Designing a nanobody against fission yeast Rpa43

The target is Rpa43, a subunit of DNA-directed RNA polymerase I from Schizosaccharomyces pombe. Its binding site is built mostly from strands and loops, with leucines and isoleucines lying among charged residues.

Target sequence: MPDLSLYKQTVDLYLSIAPGHSRDPLNAIQEHMDSMILSKLPRINGIVLAYDNIRFLEKSAKVMYDSPFSFIWVRVDVLVFSPKKGDCLEGKINLVSPSHIGLLILGIFNASIPRKSIPKDWIFIEPDTTEEQGRWKTNDGNILEPGKDLEFVVDGIQREAGLTMVQGTLANS

Starting nanobody (VHH, 122 residues): QVQLQESGGGLVQPGGSLRLSCAASGFTSRLYVDYWVRQAPEKGLEWVSTILGNSGKTYYKDSVKGRFTVSRDNAKNTLYLQMNSLKPEDAAQYYCARVSVPMSSVPAKAYRGQGTQVTVSS

A model of the two together, with the target as the first chain:
Amino acid sequence: MPDLSLYKQTVDLYLSIAPGHSRDPLNAIQEHMDSMILSKLPRINGIVLAYDNIRFLEKSAKVMYDSPFSFIWVRVDVLVFSPKKGDCLEGKINLVSPSHIGLLILGIFNASIPRKSIPKDWIFIEPDTTEEQGRWKTNDGNILEPGKDLEFVVDGIQREAGLTMVQGTLANS
Amino acid sequence: QVQLQESGGGLVQPGGSLRLSCAASGFTSRLYVDYWVRQAPEKGLEWVSTILGNSGKTYYKDSVKGRFTVSRDNAKNTLYLQMNSLKPEDAAQYYCARVSVPMSSVPAKAYRGQGTQVTVSS
Repeated sequence: MPDLSLYKQTVDLYLSIAPGHSRDPLNAIQEHMDSMILSKLPRINGIVLAYDNIRFLEKSAKVMYDSPFSFIWVRVDVLVFSPKKGDCLEGKINLVSPSHIGLLILGIFNASIPRKSIPKDWIFIEPDTTEEQGRWKTNDGNILEPGKDLEFVVDGIQREAGLTMVQGTLANS
Repeated sequence: QVQLQESGGGLVQPGGSLRLSCAASGFTSRLYVDYWVRQAPEKGLEWVSTILGNSGKTYYKDSVKGRFTVSRDNAKNTLYLQMNSLKPEDAAQYYCARVSVPMSSVPAKAYRGQGTQVTVSS
């Protein structure tokens, strides 16, 4: 059964409250959390997709001596995408080439299966026109083409220039 | 318990519009991701659109970008898919789905409604 690699995580964050939000600190914190959506943060093991249940851990915010901002500890629940090596995921194929298969997980997360992770006895079938993508044919005769679902095993996570890519493997499958 | 129920399907002419609704009930957490999938006869499920939890960020399959809009009304616990400029290839059974994490620290669980039929006559 494929995993979704989505987990709840409760985190404590030290967040600023701008002077314009001093009368509505909850709204200030909500704006912070909104800005963190689809981000990976140091204390959050994964990419944040949603948050809920904001709690202030202090009765009042601290004012820094030479800053117009005040700061407060909050506790918040987050939904995170946190795939690990060995997880079985399912993606929708969106790119087929002789060098790799590209997929989307939940329509959001990029995944790639490089040629070295595609079984050697599978055959790439060239497209009929330049406007079409090719297909991969498995040793069982199944056709992998754009729009098809594909289960794969997570082989790693690559983060480069702010982009996150799930690296997958079909080897030994 | 938890339930997703789609409505708003029907017959529409090419170029027409339709708005699908998905009523969510029984969910106690706001930690979820909602999405629309569709299935044409003798085909697999095809992802259409995703909307993230309380941020509302949206994502679309390339072939529906600019024509479809996913949205959510949190007060009504209802997910929407506005479909404009409909084409014959959009005809399918449409399902809303939600991925939500239970109260415990376990992997997320996916929920899917019964679907609603969209037919585009040419």

Every structure and outcome here is computed by a predictive model, and none is measured. Numbering runs sequentially along each chain, without an antibody scheme.

At the start, the binder's CDR1 lies against the target strands around D52 and L79, CDR2 reaches target I37 and L38, and CDR3 runs beside target L6. Each round makes substitutions in the best design so far and is judged against it.

Round 1. Problem: Does R30->S/A108->P compromise binding? Solution: Yes, predicted binding is weaker, so neither substitution stays. In CDR1, serine hydrogen bonds to target D52 but gives up arginine's salt bridge and packing. In CDR3, proline rests against target L6 and Y7 but loses the backbone hydrogen bond with L6, consistent with its lack of an amide hydrogen. Either loss could contribute.

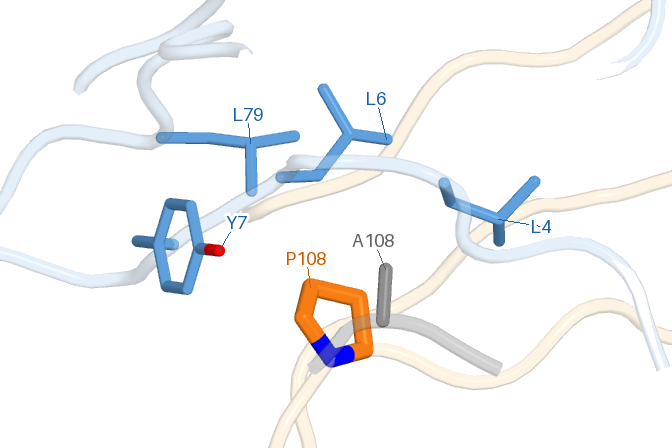
A108->P near target L4, L6, Y7 and L79, with the old side chain gray, the new one orange and target residues blue. Only one of the repeated predictions is pictured each time, with dashes for its possible hydrogen bonds; only those that persist from model to model count as bonds in the text.

Round 2. Problem: Would switching to the R30->H variant improve our binder? Solution: No, it is predicted to be a lateral change, and R30 stays. Histidine still leans on target D52, without the salt bridge or backbone hydrogen bond. Other contacts rearrange, including a new hydrogen bond from binder Y35 to the backbone of target L106, which may compensate.

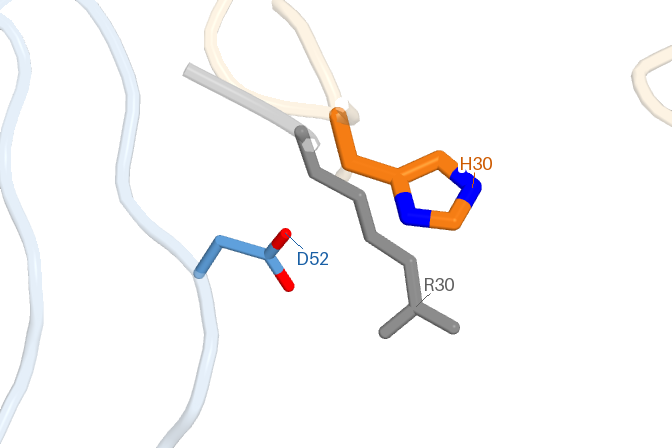
R30->H beside target D52.

Round 3. Problem: Is binding preserved, improved or reduced after R30->S/N54->G? Solution: Greatly reduced in the prediction, and the pair is dropped. The binder can no longer be placed reliably. Its R30 normally pairs with target D52, while N54 in CDR2 hydrogen bonds to the backbone of target Y51. Weakening two neighboring polar attachments may be too costly.

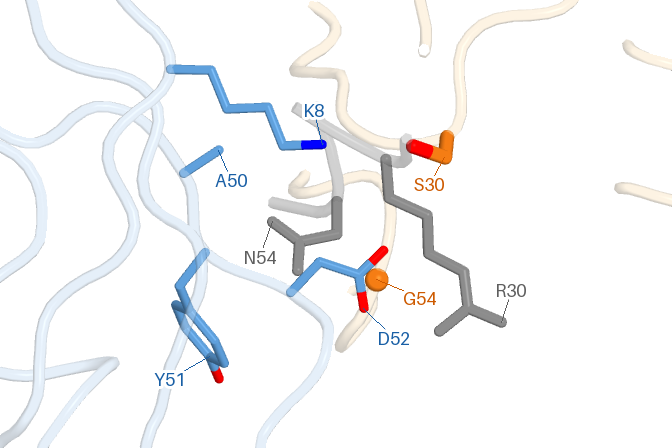
R30->S/N54->G with target K8, A50, Y51 and D52.

Round 4. Problem: What does L52->I/N54->G do to the interaction? Solution: It loosens the modelled interaction severely, so the starting design stands. Before the change, binder L52 touches target L38 and binder N54 holds target Y51; afterward, the placement is uncertain. Glycine removes a hydrogen-bonding side chain and may slacken CDR2, but this round alone cannot separate the substitutions.

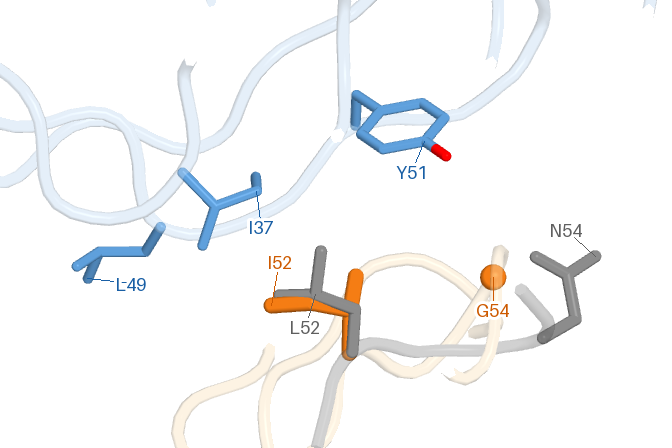
L52->I/N54->G with target I37, L49 and Y51.

Round 5. Problem: How does L31->W/N54->I change binding? Solution: It sharply erodes predicted binding, and both are discarded. No dependable complex emerges. Binder L31 nestles among target K8, A50 to D52, and D77 to L79, where tryptophan may be too large. Isoleucine also lacks the amide that binder N54 offers to target Y51.

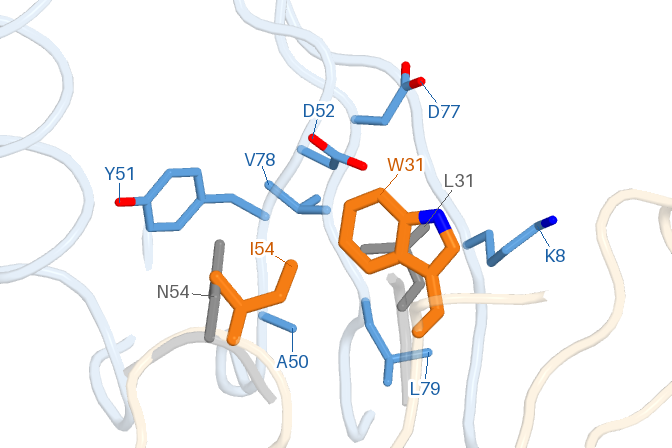
L31->W/N54->I with target K8, A50 to D52, and D77 to L79.

Round 6. Problem: Does A108->F compromise binding? Solution: Yes, predicted binding falls steeply, and alanine stays. Binder A108 lies against target L6, their backbones hydrogen bonded, whereas the variant has no trustworthy docking position. Such a close approach probably leaves too little room for an aromatic ring.

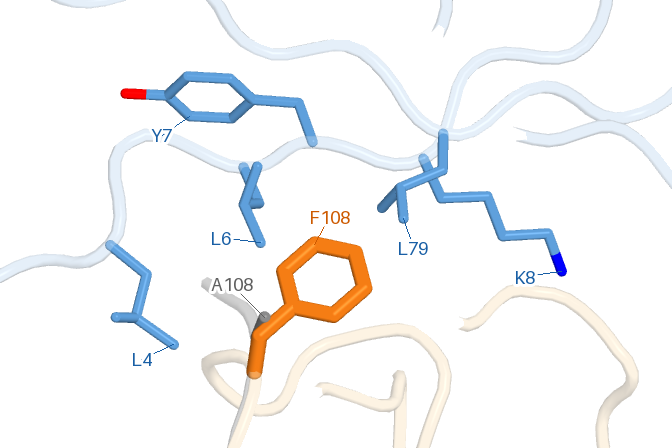
A108->F with target L4, L6, Y7, K8 and L79.

Round 7. Problem: Would adopting L52->I alone improve our binder? Solution: Yes, a large predicted improvement makes this the best design so far. Where leucine touches target L38, isoleucine reaches I37, L38 and I108. Next door, binder G53 gains a backbone hydrogen bond with target L49, although binder S55 leaves target I37. Branching closer to the backbone seems to suit this hydrophobic patch. The result also points to N54->G as the damaging substitution in round 4.

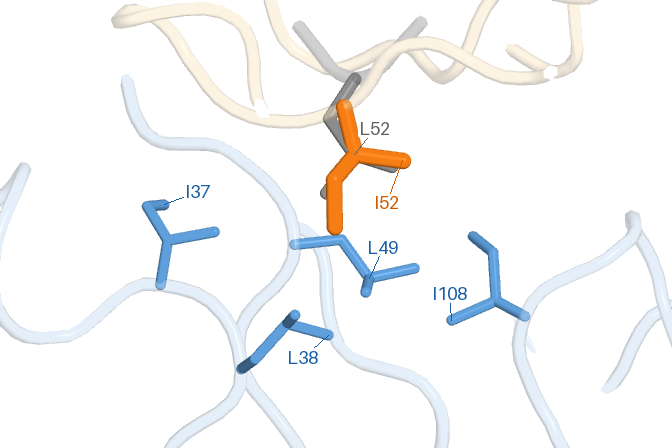
L52->I with target I37, L38, L49 and I108.

Round 8. Problem: Is binding preserved, improved or reduced following P102->S/V106->T? Solution: Improved, by prediction, and both are carried forward. Neither original CDR3 residue touches the target consistently. Serine is no different, and threonine only grazes target L6 and Y7, so these contacts do not explain the gain.

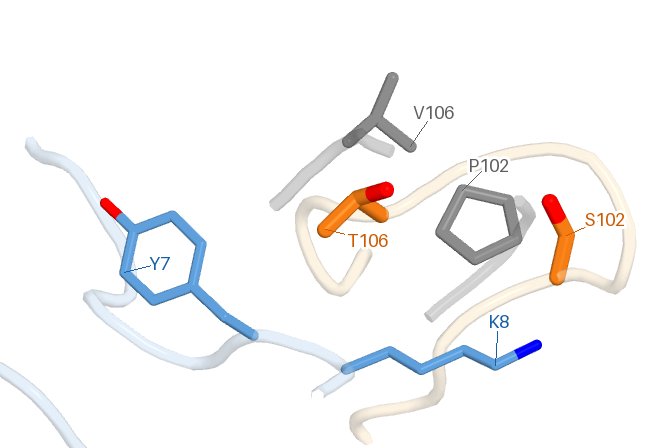
P102->S/V106->T with target Y7 and K8.

Round 9. Problem: What does L31->M/V101->L do to the interaction? Solution: It greatly loosens the computed interaction, and neither is kept. Binder L31 and V101 both contact target K8 beforehand, but the variant finds no reliable fit. Both replacements are hydrophobic and longer, which suggests that shape matters here as well as greasiness.

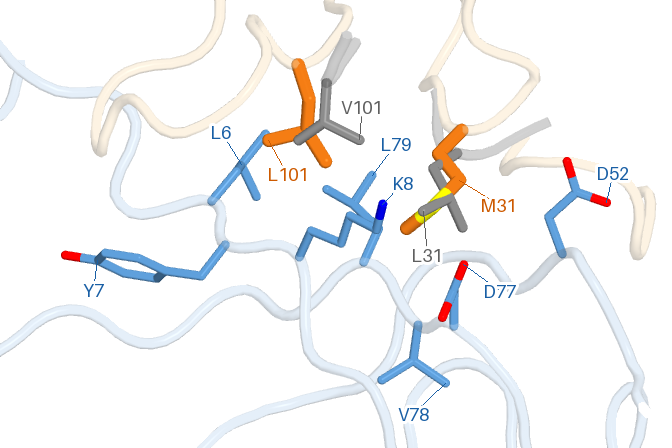
L31->M/V101->L with target L6 to K8, D52, and D77 to L79.

Round 10. Problem: How does K57->F/Y59->L change binding? Solution: It leaves predicted binding about as it is, so the pair is not adopted. In CDR2, lysine's packing and hydrogen bond with target I37 give way to phenylalanine against L38. Leucine keeps tyrosine's contact with target I108 but not L38. The hydrophobic patch stays largely covered, perhaps making this an even trade.

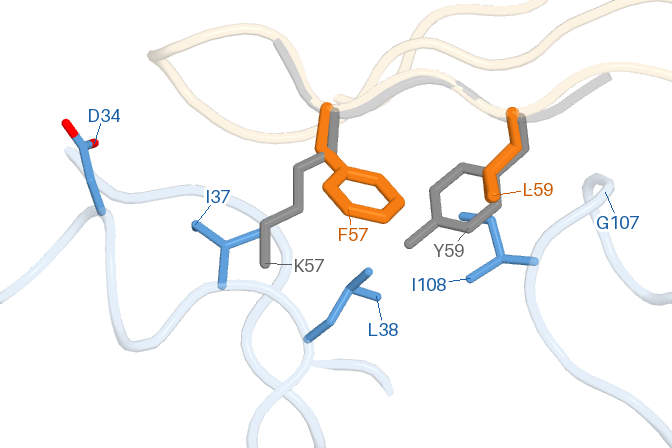
K57->F/Y59->L with target D34, I37, L38, G107 and I108.

Round 11. Problem: Does T58->A/P107->K compromise binding? Solution: No, it slightly strengthens predicted binding, and both join the best design so far. Proline only brushes target L6, whereas lysine forms a salt bridge with target D3 and lies against Y7. Binder position 58 has no lasting contact either way. The charge pair is a plausible cause, though the substitutions are not tested separately.

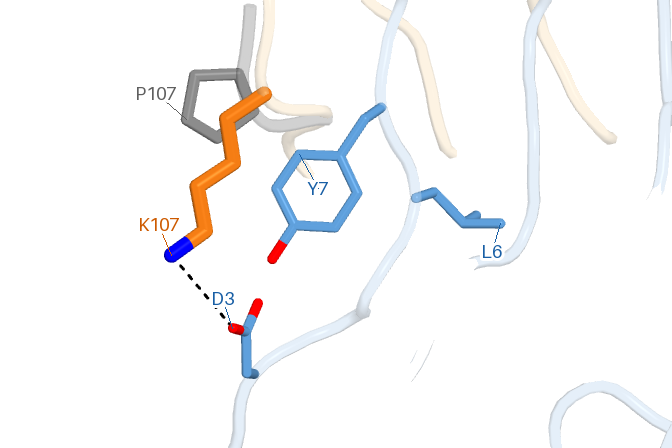
P107->K with target D3, L6 and Y7.

Round 12. Problem: Would moving to N54->G/A110->T improve our binder? Solution: No, it is a predicted setback and is left behind. Glycine loses asparagine's hydrogen bond and packing with target Y51 and merely skims D34. Threonine meets target M1, where alanine lightly touches L4. The salt bridge from binder K107 to target D3 also disappears, and the new contacts apparently fail to repay these losses.

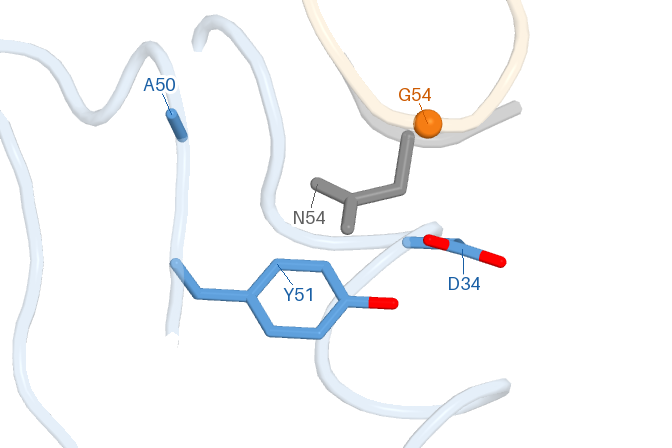
N54->G with target D34, A50 and Y51.

Round 13. Problem: Is binding preserved, improved or reduced after R30->I/A108->F? Solution: Heavily reduced in the model, so both are rejected. Binder R30 and A108 use their backbones to hydrogen bond with target D52 and L6, respectively, and the variant has no convincing placement. A108->F is similarly harmful alone in round 6, so little can be learned about the isoleucine.

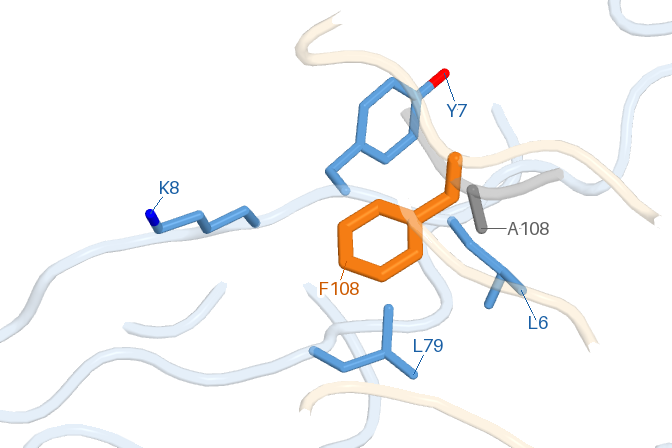
A108->F with target L6, Y7, K8 and L79.

Round 14. Problem: What does M103->L/A110->L do to the interaction? Solution: Nothing notable; the predicted interaction holds, and the best design so far is unchanged. Binder position 103 goes from a glancing contact with target K8 to a hydrogen bond through its own backbone, while position 110 still just brushes target L4. Binder R30 gains a salt bridge with target D52 as binder V99 loses target L4, so the changes may cancel.

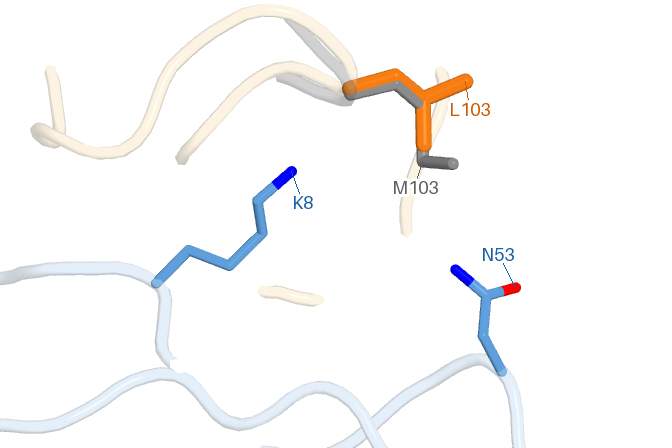
M103->L with target K8 and N53.

Round 15. Problem: How does S29->H/N54->I change binding? Solution: It erodes predicted binding slightly and is not retained. Binder position 29 stays at the fringe of target D52. Isoleucine only grazes target D34 and Y51 and cannot supply asparagine's hydrogen bond. The backbone bond between binder G53 and target L49 goes too, suggesting that CDR2 sits less snugly.

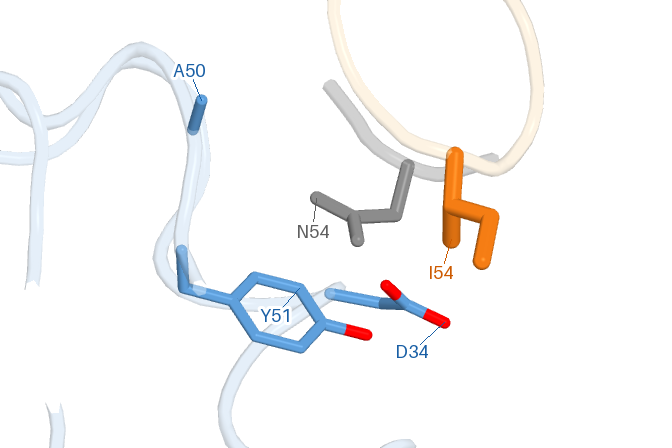
N54->I with target D34, A50 and Y51.

Round 16. Problem: Does A108->F/A110->F compromise binding? Solution: Yes, modelled binding is far weaker, and both alanines remain. They normally sit by target L6 and L4, but with two rings the binder's position becomes uncertain. Crowding at binder position 108 could be enough, as round 6 suggests.

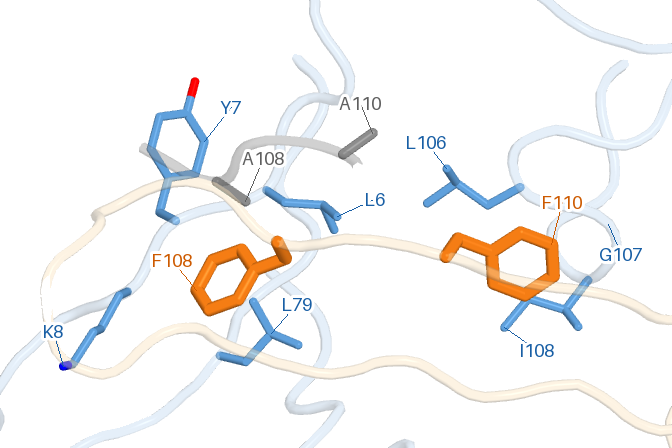
A108->F/A110->F with target L6 to K8, L79, and L106 to I108.

Round 17. Problem: Would taking the L31->N/Y32->W variant improve our binder? Solution: No, it is a major predicted setback and is set aside. The binder docks differently, with neither new residue in sustained contact. Binder Y32 only skirts target A50 and L79, whereas L31 is extensively packed. Making that anchor polar is the likelier cause, though the bulky tryptophan may contribute.

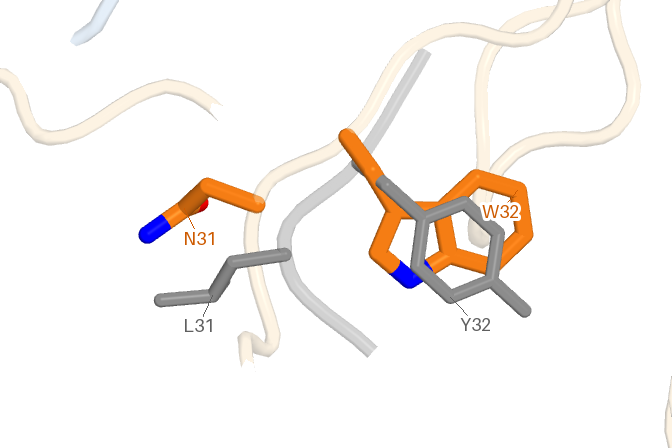
The binder around L31->N/Y32->W.

Round 18. Problem: Is binding preserved, improved or reduced following Y32->I/T106->W? Solution: Predicted binding is greatly reduced, and neither stays. Isoleucine meets target L49, replacing tyrosine's light touch on A50 and L79. Tryptophan loses the backbone hydrogen bond that binder T106 now makes with target K8, and presses against target K8, D52 and D77 to L79. These are binder L31's usual partners, and the binder shifts, so the ring appears to compete with its own anchor.

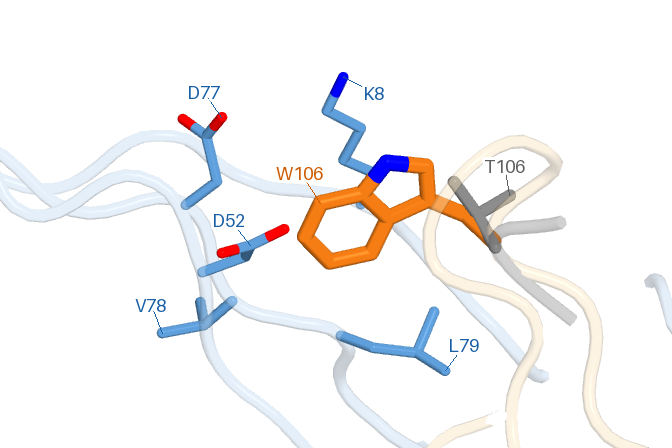
T106->W with target K8, D52, D77, V78 and L79.

Round 19. Problem: What does K107->H/K109->Y do to the interaction? Solution: Very little; the computed interaction holds, and the lysines stay. Histidine keeps the packing against target Y7 and replaces the salt bridge to D3 with a hydrogen bond, which seems an adequate substitute. Binder position 109 hardly reaches target L4 in either form.

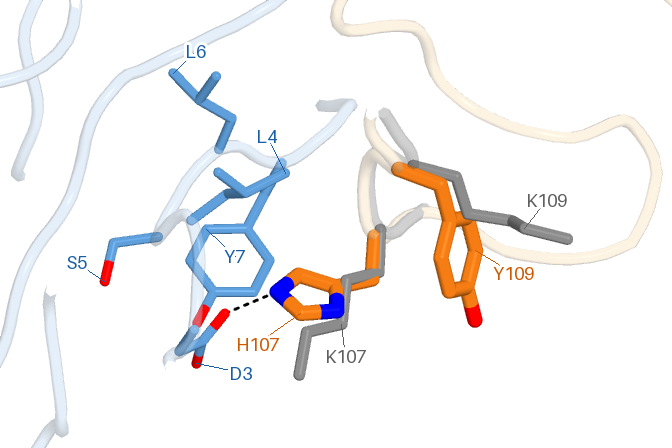
K107->H/K109->Y with target D3 to Y7.

The best design overall comes from round 11. It carries L52->I/T58->A/P102->S/V106->T/P107->K and is predicted to bind far better than the start, with a confidently modelled interface.

Final sequence: QVQLQESGGGLVQPGGSLRLSCAASGFTSRLYVDYWVRQAPEKGLEWVSTIIGNSGKAYYKDSVKGRFTVSRDNAKNTLYLQMNSLKPEDAAQYYCARVSVSMSSTKAKAYRGQGTQVTVSS

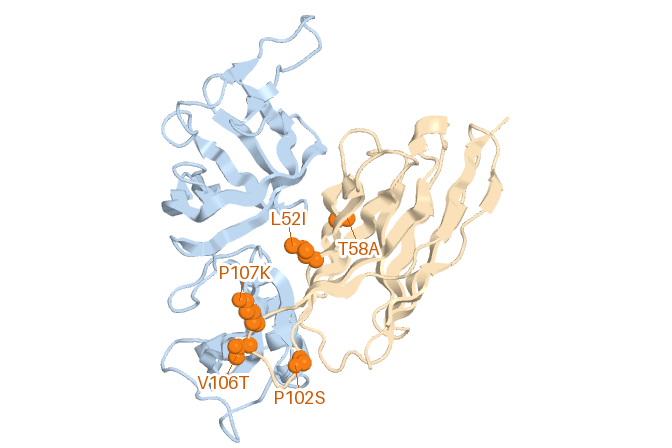
The whole final complex, with the target pale blue, the binder pale orange and side chains that differ from the start as orange spheres.

What does this target want from a binder? The predictions favor closely fitted aliphatic side chains supported by backbone hydrogen bonds. In CDR1, binder L31 fills the site between target K8, A50 to D52, and D77 to L79. Binder R30 lies against target D52, where histidine also serves and a salt bridge appears optional. In CDR2, isoleucine at 52 covers target I37, L38 and I108 and gives the clearest gain, while binder G53 and the amide of N54 bond to the target backbone at L49 and Y51. Binder Y35, W47 and T50 cover target L106 to I108, though they are never varied.

In CDR3, the predictions favor compact residues, T106 and A108, whose backbones pair with target K8 and L6. Between them, lysine or histidine at 107 offers a polar partner to target D3. Binder positions 57, 59, 103, 109 and 110 each accept some change without predicted benefit.

The predictions argue against phenylalanine at binder position 108 and against giving up N54. Every variant that replaces L31 or puts tryptophan at 106 also fares much worse, though always alongside a second substitution. Added bulk near these close contacts is best avoided.